# Antibody mutations against a halobacterial DUF3006 protein

The target is a DUF3006 domain-containing protein from Halobacteria, possibly just one domain of it. Its binding site consists mostly of strands, mixing charged and hydrophobic side chains.

Target: MAADGTFTGVVDRFEADRAVVLLEADGETIDEIVLDKDRLPEDGRHVDAVLTIELEDGGIQEIAYEADETESRSERAQRRFDSLSQRPPTSEDDSGST

Starting antibody Fv: VH: DVQLVESGGGLVQPGGSRKLSCAASGFPFSGFVMHWVRQAPEKGLEWVAYISRSGDKKYYADTVKGRFTISRDNPKNTLFLQMTSLRSEDTAMYYCARQSMIRDNGPGYMAVWGAGTTVTVSS VL: DIQLTQSPASLAVSLGQRVTISCRASESLDYGGFSALQWYQQKPGQPPKLLIYAADILKSGVPARFSGSGSGTDFSLNIHPVEEDDIAMYFCQQSKTLPLTFGGGTKLEIK

Co-folded model of the target and the binder:
Amino acid sequence: MAADGTFTGVVDRFEADRAVVLLEADGETIDEIVLDKDRLPEDGRHVDAVLTIELEDGGIQEIAYEADETESRSERAQRRFDSLSQRPPTSEDDSGST
Amino acid sequence: DVQLVESGGGLVQPGGSRKLSCAASGFPFSGFVMHWVRQAPEKGLEWVAYISRSGDKKYYADTVKGRFTISRDNPKNTLFLQMTSLRSEDTAMYYCARQSMIRDNGPGYMAVWGAGTTVTVSS
Amino acid sequence: DIQLTQSPASLAVSLGQRVTISCRASESLDYGGFSALQWYQQKPGQPPKLLIYAADILKSGVPARFSGSGSGTDFSLNIHPVEEDDIAMYFCQQSKTLPLTFGGGTKLEIK
Repeated sequence: MAADGTFTGVVDRFEADRAVVLLEADGETIDEIVLDKDRLPEDGRHVDAVLTIELEDGGIQEIAYEADETESRSERAQRRFDSLSQRPPTSEDDSGST
Repeated sequence: DVQLVESGGGLVQPGGSRKLSCAASGFPFSGFVMHWVRQAPEKGLEWVAYISRSGDKKYYADTVKGRFTISRDNPKNTLFLQMTSLRSEDTAMYYCARQSMIRDNGPGYMAVWGAGTTVTVSS
Repeated sequence: DIQLTQSPASLAVSLGQRVTISCRASESLDYGGFSALQWYQQKPGQPPKLLIYAADILKSGVPARFSGSGSGTDFSLNIHPVEEDDIAMYFCQQSKTLPLTFGGGTKLEIK
């Protein structure tokens, strides 16, 4: 009853045959769970994989790999890195648009 | 920004009653099993009570069974512990704790704790 | 009820040394392919802080100098190298069956 719904998970790391997955609500990590690696879809068996986790009555009904969101998050992280590498401390373009 | 805040502690006489509250924020409260855990001064930790996500299943330590009632108000994100017939051995810091969200073939654990509220039972 | 026996009850070590704390359960803690055993750190005036769950999974954000091991009935928490910030009480806890139970605790001091 209580835990019906769809949640976002992100693969944080693997420890042997186990995957540690961070659960998100409203863009914030709210919990950490551990699963056997084999419960993940094959495409999502890597660090930073974004997952959709469907719960019914506290049990996992399905785990789906979100390839588009995984790529999107990776691209945003790369853009932040590239932006920092191209912004010297005194650049007016750093501050100009604001 | 996950937070639990207990309140309602204080000094009470033996045989008295007290209701503790635990206000939850920053997470979907109704999706989590909740616990009360206590710690007497200079002592170890003692589990007190368990409540299911919906509140339809409740379990108690033998030391409090029949005297304490755990409950929850999911729309208000609040956990409660109603204590009656209090004894000196009930003197402790009382913590509310959130169990991990998923128990499907994995172990449950309590990673989120409040700072606690003290109940002192003294004549 | 599952009893947990911790040892030692207290110890004092020098900075940089290795600490091993033992927890023995009165029955197996095997649960669904995992060990239902946690380790908590508690500093004075604070609630318990989860360090290790499922016997050997390090909680995110906990320093890598903490580690857990064991299965069945015998478990260990290892700290290496010990730092000043590690002065605390340490508790094991089982989550296989109700009532949930904790070990008696181990007090770690720096000498």

All structures and binding effects here are a model's predictions, not measurements. Numbering is sequential along each chain. Antibody residues are marked VH or VL, and unmarked residues belong to the target. Each variant is built on, and compared with, the best design so far, called the reference.

## VH Gly26Pro + VH Ser30Asn

Is this pair positive, negative or null for predicted affinity?

Result: Null, most likely. In CDR-H1, VH Pro26 only grazes Ile30, as glycine did. VH Asn30 brushes Ala3 instead of Ala2. Neither gains a firm contact.

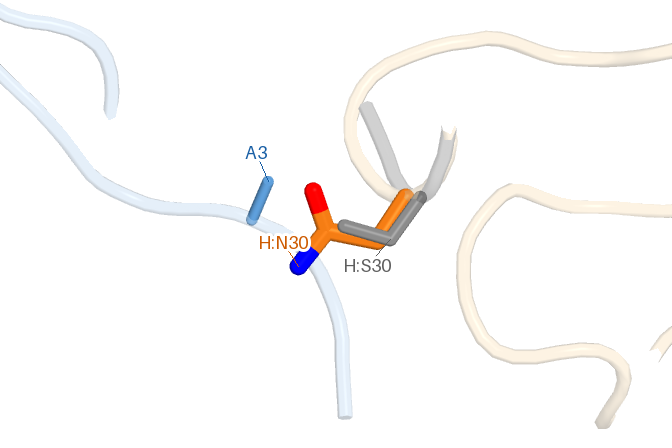
VH Ser30Asn beside Ala3, with the old side chain gray, the new one orange and target residues blue. Throughout, dashed lines are the polar contacts of just the one model drawn; the text follows the consensus of the predictions, so the two can differ.

## VL Gly33Ala

Does this mutation reduce affinity?

Result: No, predicted affinity seems steady. This CDR-L1 residue hydrogen-bonds to Arg18 through its backbone, which alanine preserves. The methyl group adds no contact.

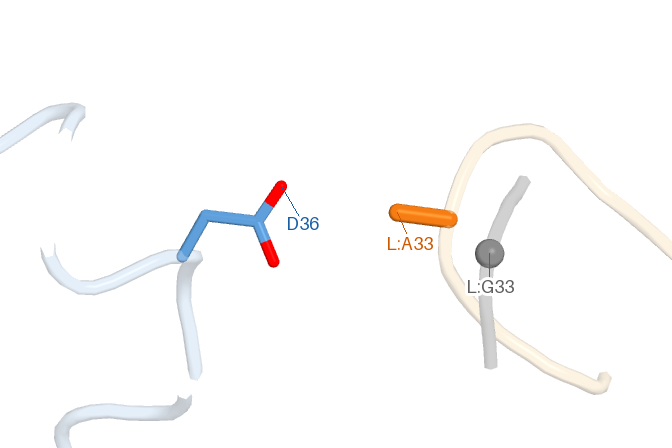
VL Gly33Ala with Asp36.

## VH Asp104Tyr + VL Ser60Tyr

Would binding suffer with these mutations?

Result: No, it is expected to hold steady. In CDR-H3, VH Tyr104 gives up a salt bridge to Arg39 and a hydrogen bond to the Ile60 backbone. In CDR-L2, VL Tyr60 loses serine's side-chain bond to Glu32 but keeps the backbone bond and rests against Asp12 and Leu22. Gains and losses may cancel.

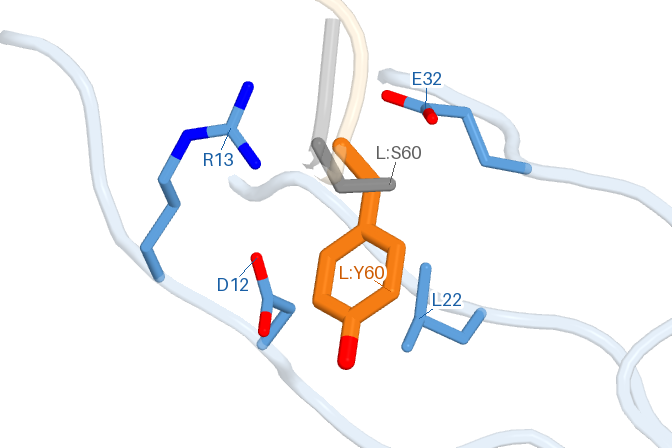
VL Ser60Tyr with Asp12, Arg13, Leu22 and Glu32.

## VH Arg53Ala

Does this variant bind less well than the reference?

Result: No, just as well in the prediction. The CDR-H2 arginine only skims Ala3 and Gly58, so shortening it probably sacrifices little.

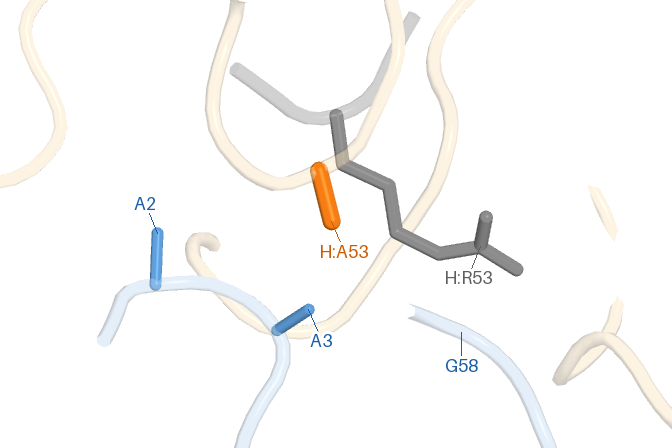
VH Arg53Ala with Ala2, Ala3 and Gly58.

## VH Arg53Ile

Which binds more strongly, variant or reference?

Result: Neither; their predictions look equivalent. Isoleucine makes no lasting target contact, again suggesting that this position contributes little in this reference.

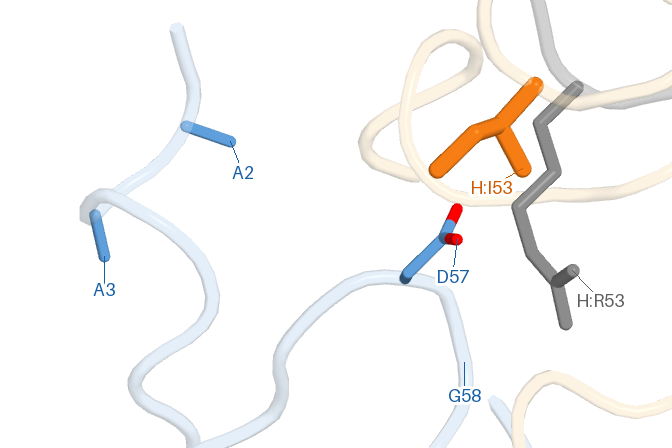
VH Arg53Ile with Ala2, Ala3, Asp57 and Gly58.

## VH Ser100Arg + VL Lys59Tyr

Is this variant worth pursuing for binding?

Result: No, it is predicted to bind worse. VH position 100, in CDR-H3, remains in slight contact with Asp31. In CDR-L2, VL Tyr59 lies against Glu32 but cannot replace lysine's salt bridge to it. That lost charge pair is a plausible cause, though neither mutation is tested alone.

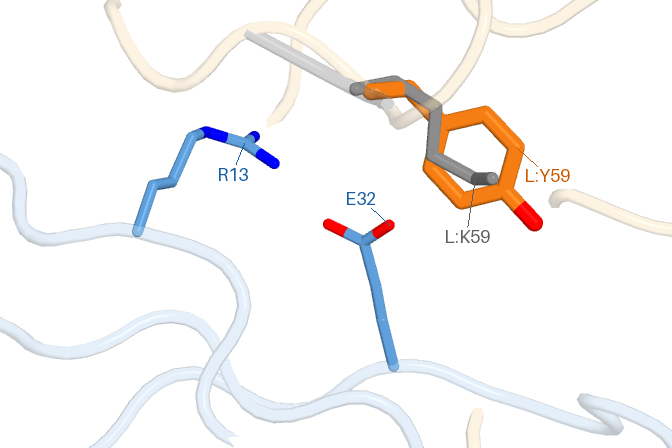
VL Lys59Tyr with Arg13 and Glu32.

## VL Asp56Asn

Is this mutation positive, negative or null for predicted affinity?

Result: Null, most likely. Removing a negative charge near Glu15 could ease repulsion, but both CDR-L2 side chains scarcely reach it.

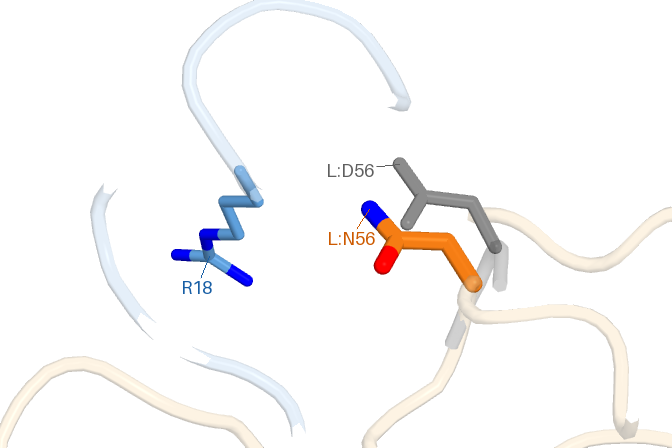
VL Asp56Asn with Arg18.

## VH Asp104Tyr + VH Tyr109Gln

Does this pair reduce affinity?

Result: No, computed affinity seems unchanged. VH Tyr104 again forfeits the Arg39 salt bridge, this time settling against Asp57 and Gly58. VH Gln109, also in CDR-H3, preserves tyrosine's hydrogen bond to the Glu32 backbone, and VH Ser100 gains one to Asp31. The salt bridge appears replaceable.

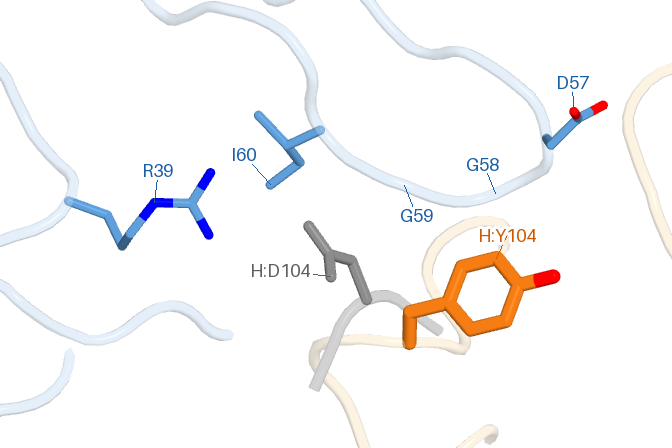
VH Asp104Tyr with Arg39, Asp57, Gly58, Gly59 and Ile60.

## VL Phe34Ile + VL Asp56Glu

Would binding suffer with these mutations?

Result: No, it is predicted to hold. In CDR-L1, VL Ile34 loses the ring's packing against Arg18 and Val34, while VL Glu56 stays peripheral. New contacts may compensate: VH Asp104 meets Ile60, and VH Asn105 bonds to the Val34 backbone.

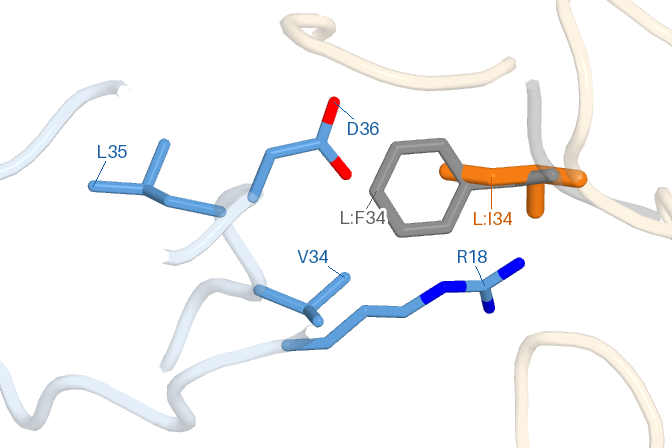
VL Phe34Ile with Arg18, Val34, Leu35 and Asp36.

## VH Arg103Asn

Does this variant bind less well than the reference?

Result: No, it is predicted to bind better and becomes the reference. The CDR-H3 arginine hardly touches Gly58, whereas asparagine forms a backbone-to-backbone hydrogen bond with it. VH Arg53 also gains a salt bridge to Asp57. The smaller side chain may let the two loops fit more closely.

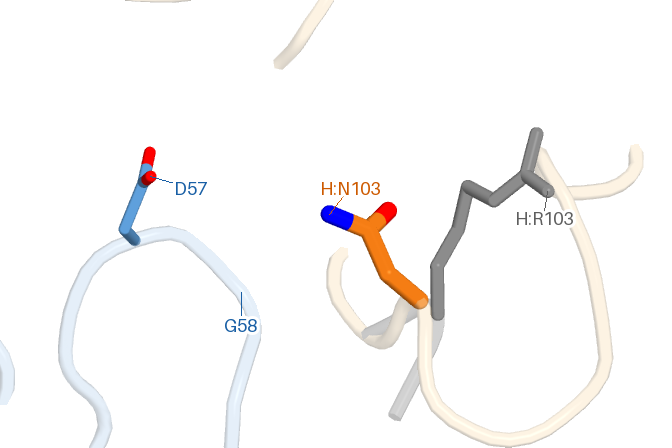
VH Arg103Asn with Asp57 and Gly58.

## VL Tyr53Lys

Which binds more strongly, variant or reference?

Result: The reference, according to the prediction. This framework tyrosine hydrogen-bonds to Glu32 and packs against Glu32 and Val34. Lysine keeps that packing, bonds to the Glu32 backbone and adds a salt bridge, so the contacts do not explain the decline. A rigid ring may fill the space better.

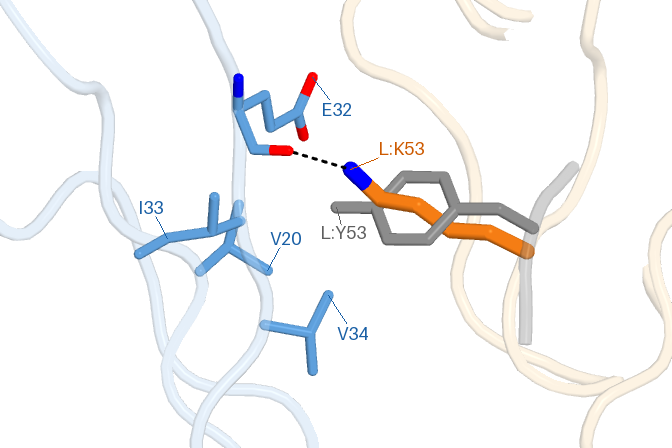
VL Tyr53Lys with Val20, Glu32, Ile33 and Val34.

## VL Gly33Ser

Is this variant worth pursuing for binding?

Result: Yes, it is expected to bind better and is carried forward. Serine keeps the backbone bond to Arg18 and adds a hydrogen bond to Asp36. Alanine made no difference earlier, which points to the hydroxyl. Elsewhere, VH Pro28 gains packing against Ala25, and VL Ile57 against Arg18.

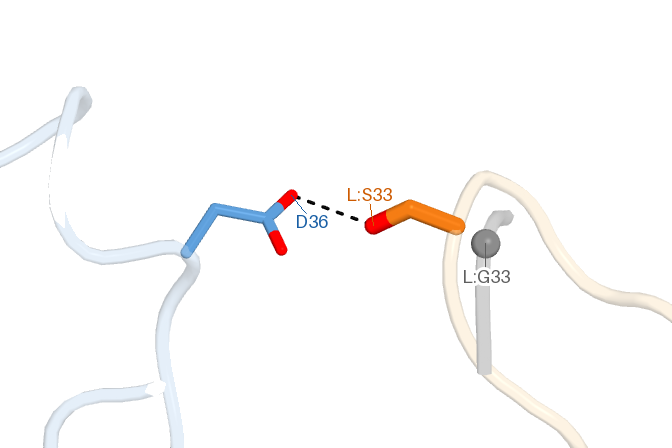
VL Gly33Ser with Asp36.

## VH Arg98Gly

Is this mutation positive, negative or null for predicted affinity?

Result: Strongly negative, most likely. At the base of CDR-H3, arginine forms a salt bridge with Asp31 and a hydrogen bond to the Ile30 backbone. Glycine makes neither. VH Pro28 also leaves Ala25 and VH Phe32 leaves Ile30, suggesting that the arginine steadies neighboring contacts.

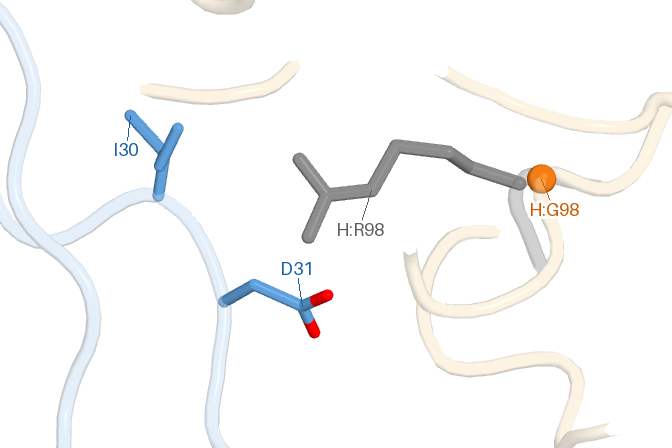
VH Arg98Gly with Ile30 and Asp31.

## VH Gly31Arg + VH Met101Ala

Does this pair reduce affinity?

Result: No, predicted affinity rises, making this the new reference. In CDR-H1, glycine only brushes Ala3, whereas VH Arg31 lies along Gly5 and Phe7 and bonds to the Thr6 backbone. In CDR-H3, VH Ala101 gives up methionine's packing against Leu23 and Leu55 but retains Phe7 and its backbone bond to Asp31. VH Phe32 also reaches Phe7. Alanine may make room for this arrangement, but neither mutation can be credited alone.

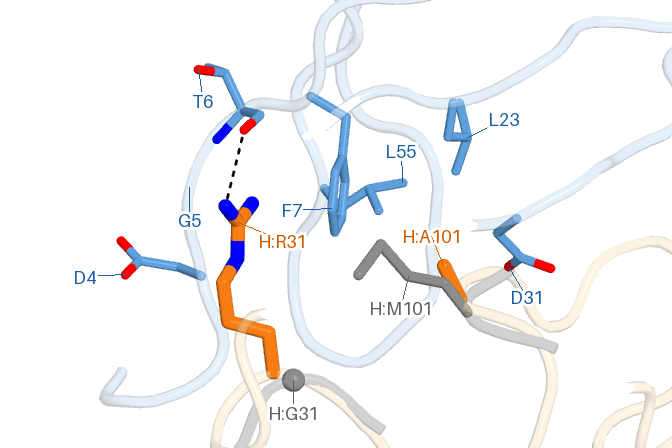
VH Gly31Arg + VH Met101Ala with Gly5, Thr6, Phe7, Leu23, Asp31 and Leu55.

## VH Asn105Asp

Would binding suffer with this mutation?

Result: No, modelled binding holds steady. This CDR-H3 residue trades a bond to the Val34 backbone for a salt bridge to Arg39, plus packing and a hydrogen bond at Ile60. Meanwhile, VH Arg53 and VH Asn103 lose their bonds to Asp57, and VH Ile102 leaves Leu55. The exchange appears even.

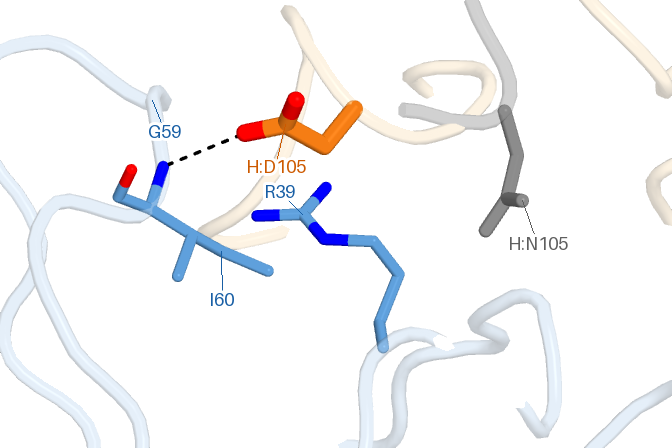
VH Asn105Asp with Arg39, Gly59 and Ile60, the old binder laid onto the new pose.

## VH Arg98Gly

Built on the current reference, does this variant bind less well?

Result: Yes, it is predicted to bind less well. The bonds to Ile30 and Asp31 vanish again. The decline is smaller than before, perhaps because the surrounding contacts now survive.

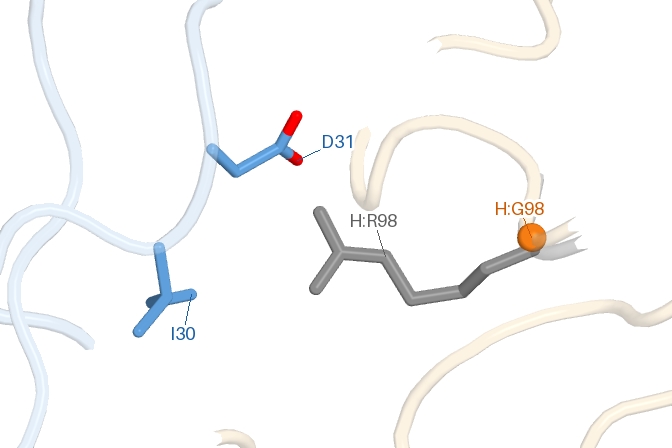
VH Arg98Gly with Ile30 and Asp31.

## VH Ile102Val

Which binds more strongly, variant or reference?

Result: Neither; they are predicted to be equivalent. Although one carbon smaller, valine in CDR-H3 still covers the hydrophobic patch of Ile33, Leu55 and Ile60. The reference stays.

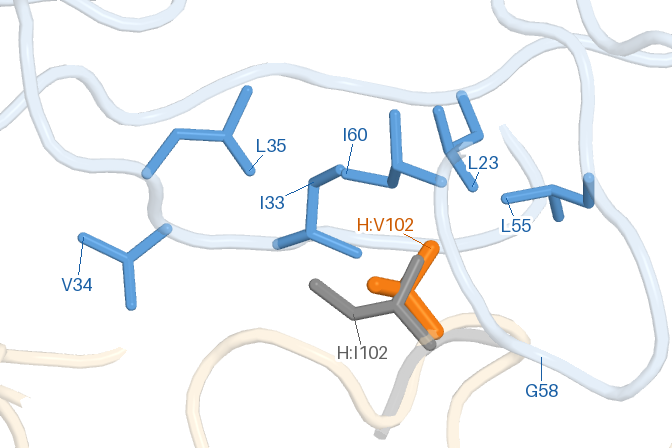
VH Ile102Val with Ile33, Leu55, Ile60 and neighboring target residues.

## What this target wants

The best design carries VH Gly31Arg + VH Met101Ala + VH Arg103Asn + VL Gly33Ser. It is predicted to bind far better than the starting antibody, with a confidently modelled interface.

Final antibody: VH: DVQLVESGGGLVQPGGSRKLSCAASGFPFSRFVMHWVRQAPEKGLEWVAYISRSGDKKYYADTVKGRFTISRDNPKNTLFLQMTSLRSEDTAMYYCARQSAINDNGPGYMAVWGAGTTVTVSS VL: DIQLTQSPASLAVSLGQRVTISCRASESLDYGSFSALQWYQQKPGQPPKLLIYAADILKSGVPARFSGSGSGTDFSLNIHPVEEDDIAMYFCQQSKTLPLTFGGGTKLEIK

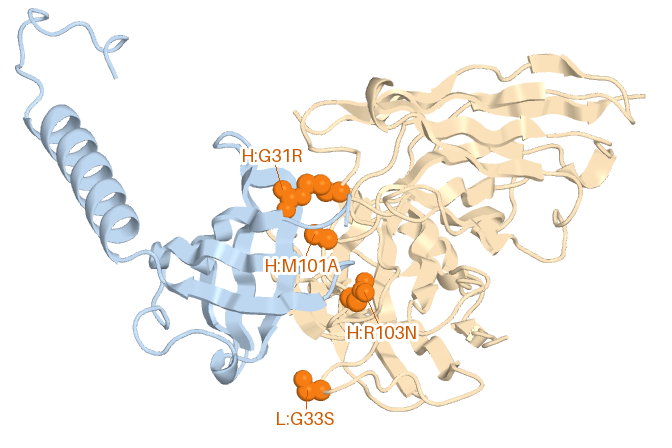
The final complex, with the target pale blue, the binder pale orange and side chains that differ from the start as orange spheres.

The predictions favor a binder centered on the target strand from Ile30 to Val34. VH Arg98 supplies a long, positive side chain for Asp31 and the Ile30 backbone. VL Tyr53 and probably VL Lys59 suit Glu32, offering a hydrogen-bonding ring and a positive charge. A branched hydrophobic residue at VH position 102, isoleucine or valine, covers the adjacent patch.

Around that core, they favor asparagine at VH position 103 beside Gly58, a small hydroxyl at VL position 33 for Asp36, and VH Arg31 together with VH Ala101 around Phe7.

They argue against stripping VH Arg98, replacing VL Tyr53 with lysine, or combining VH Ser100Arg + VL Lys59Tyr. Swaps that leave only glancing contacts offer little, and an added salt bridge does not by itself ensure better predicted binding.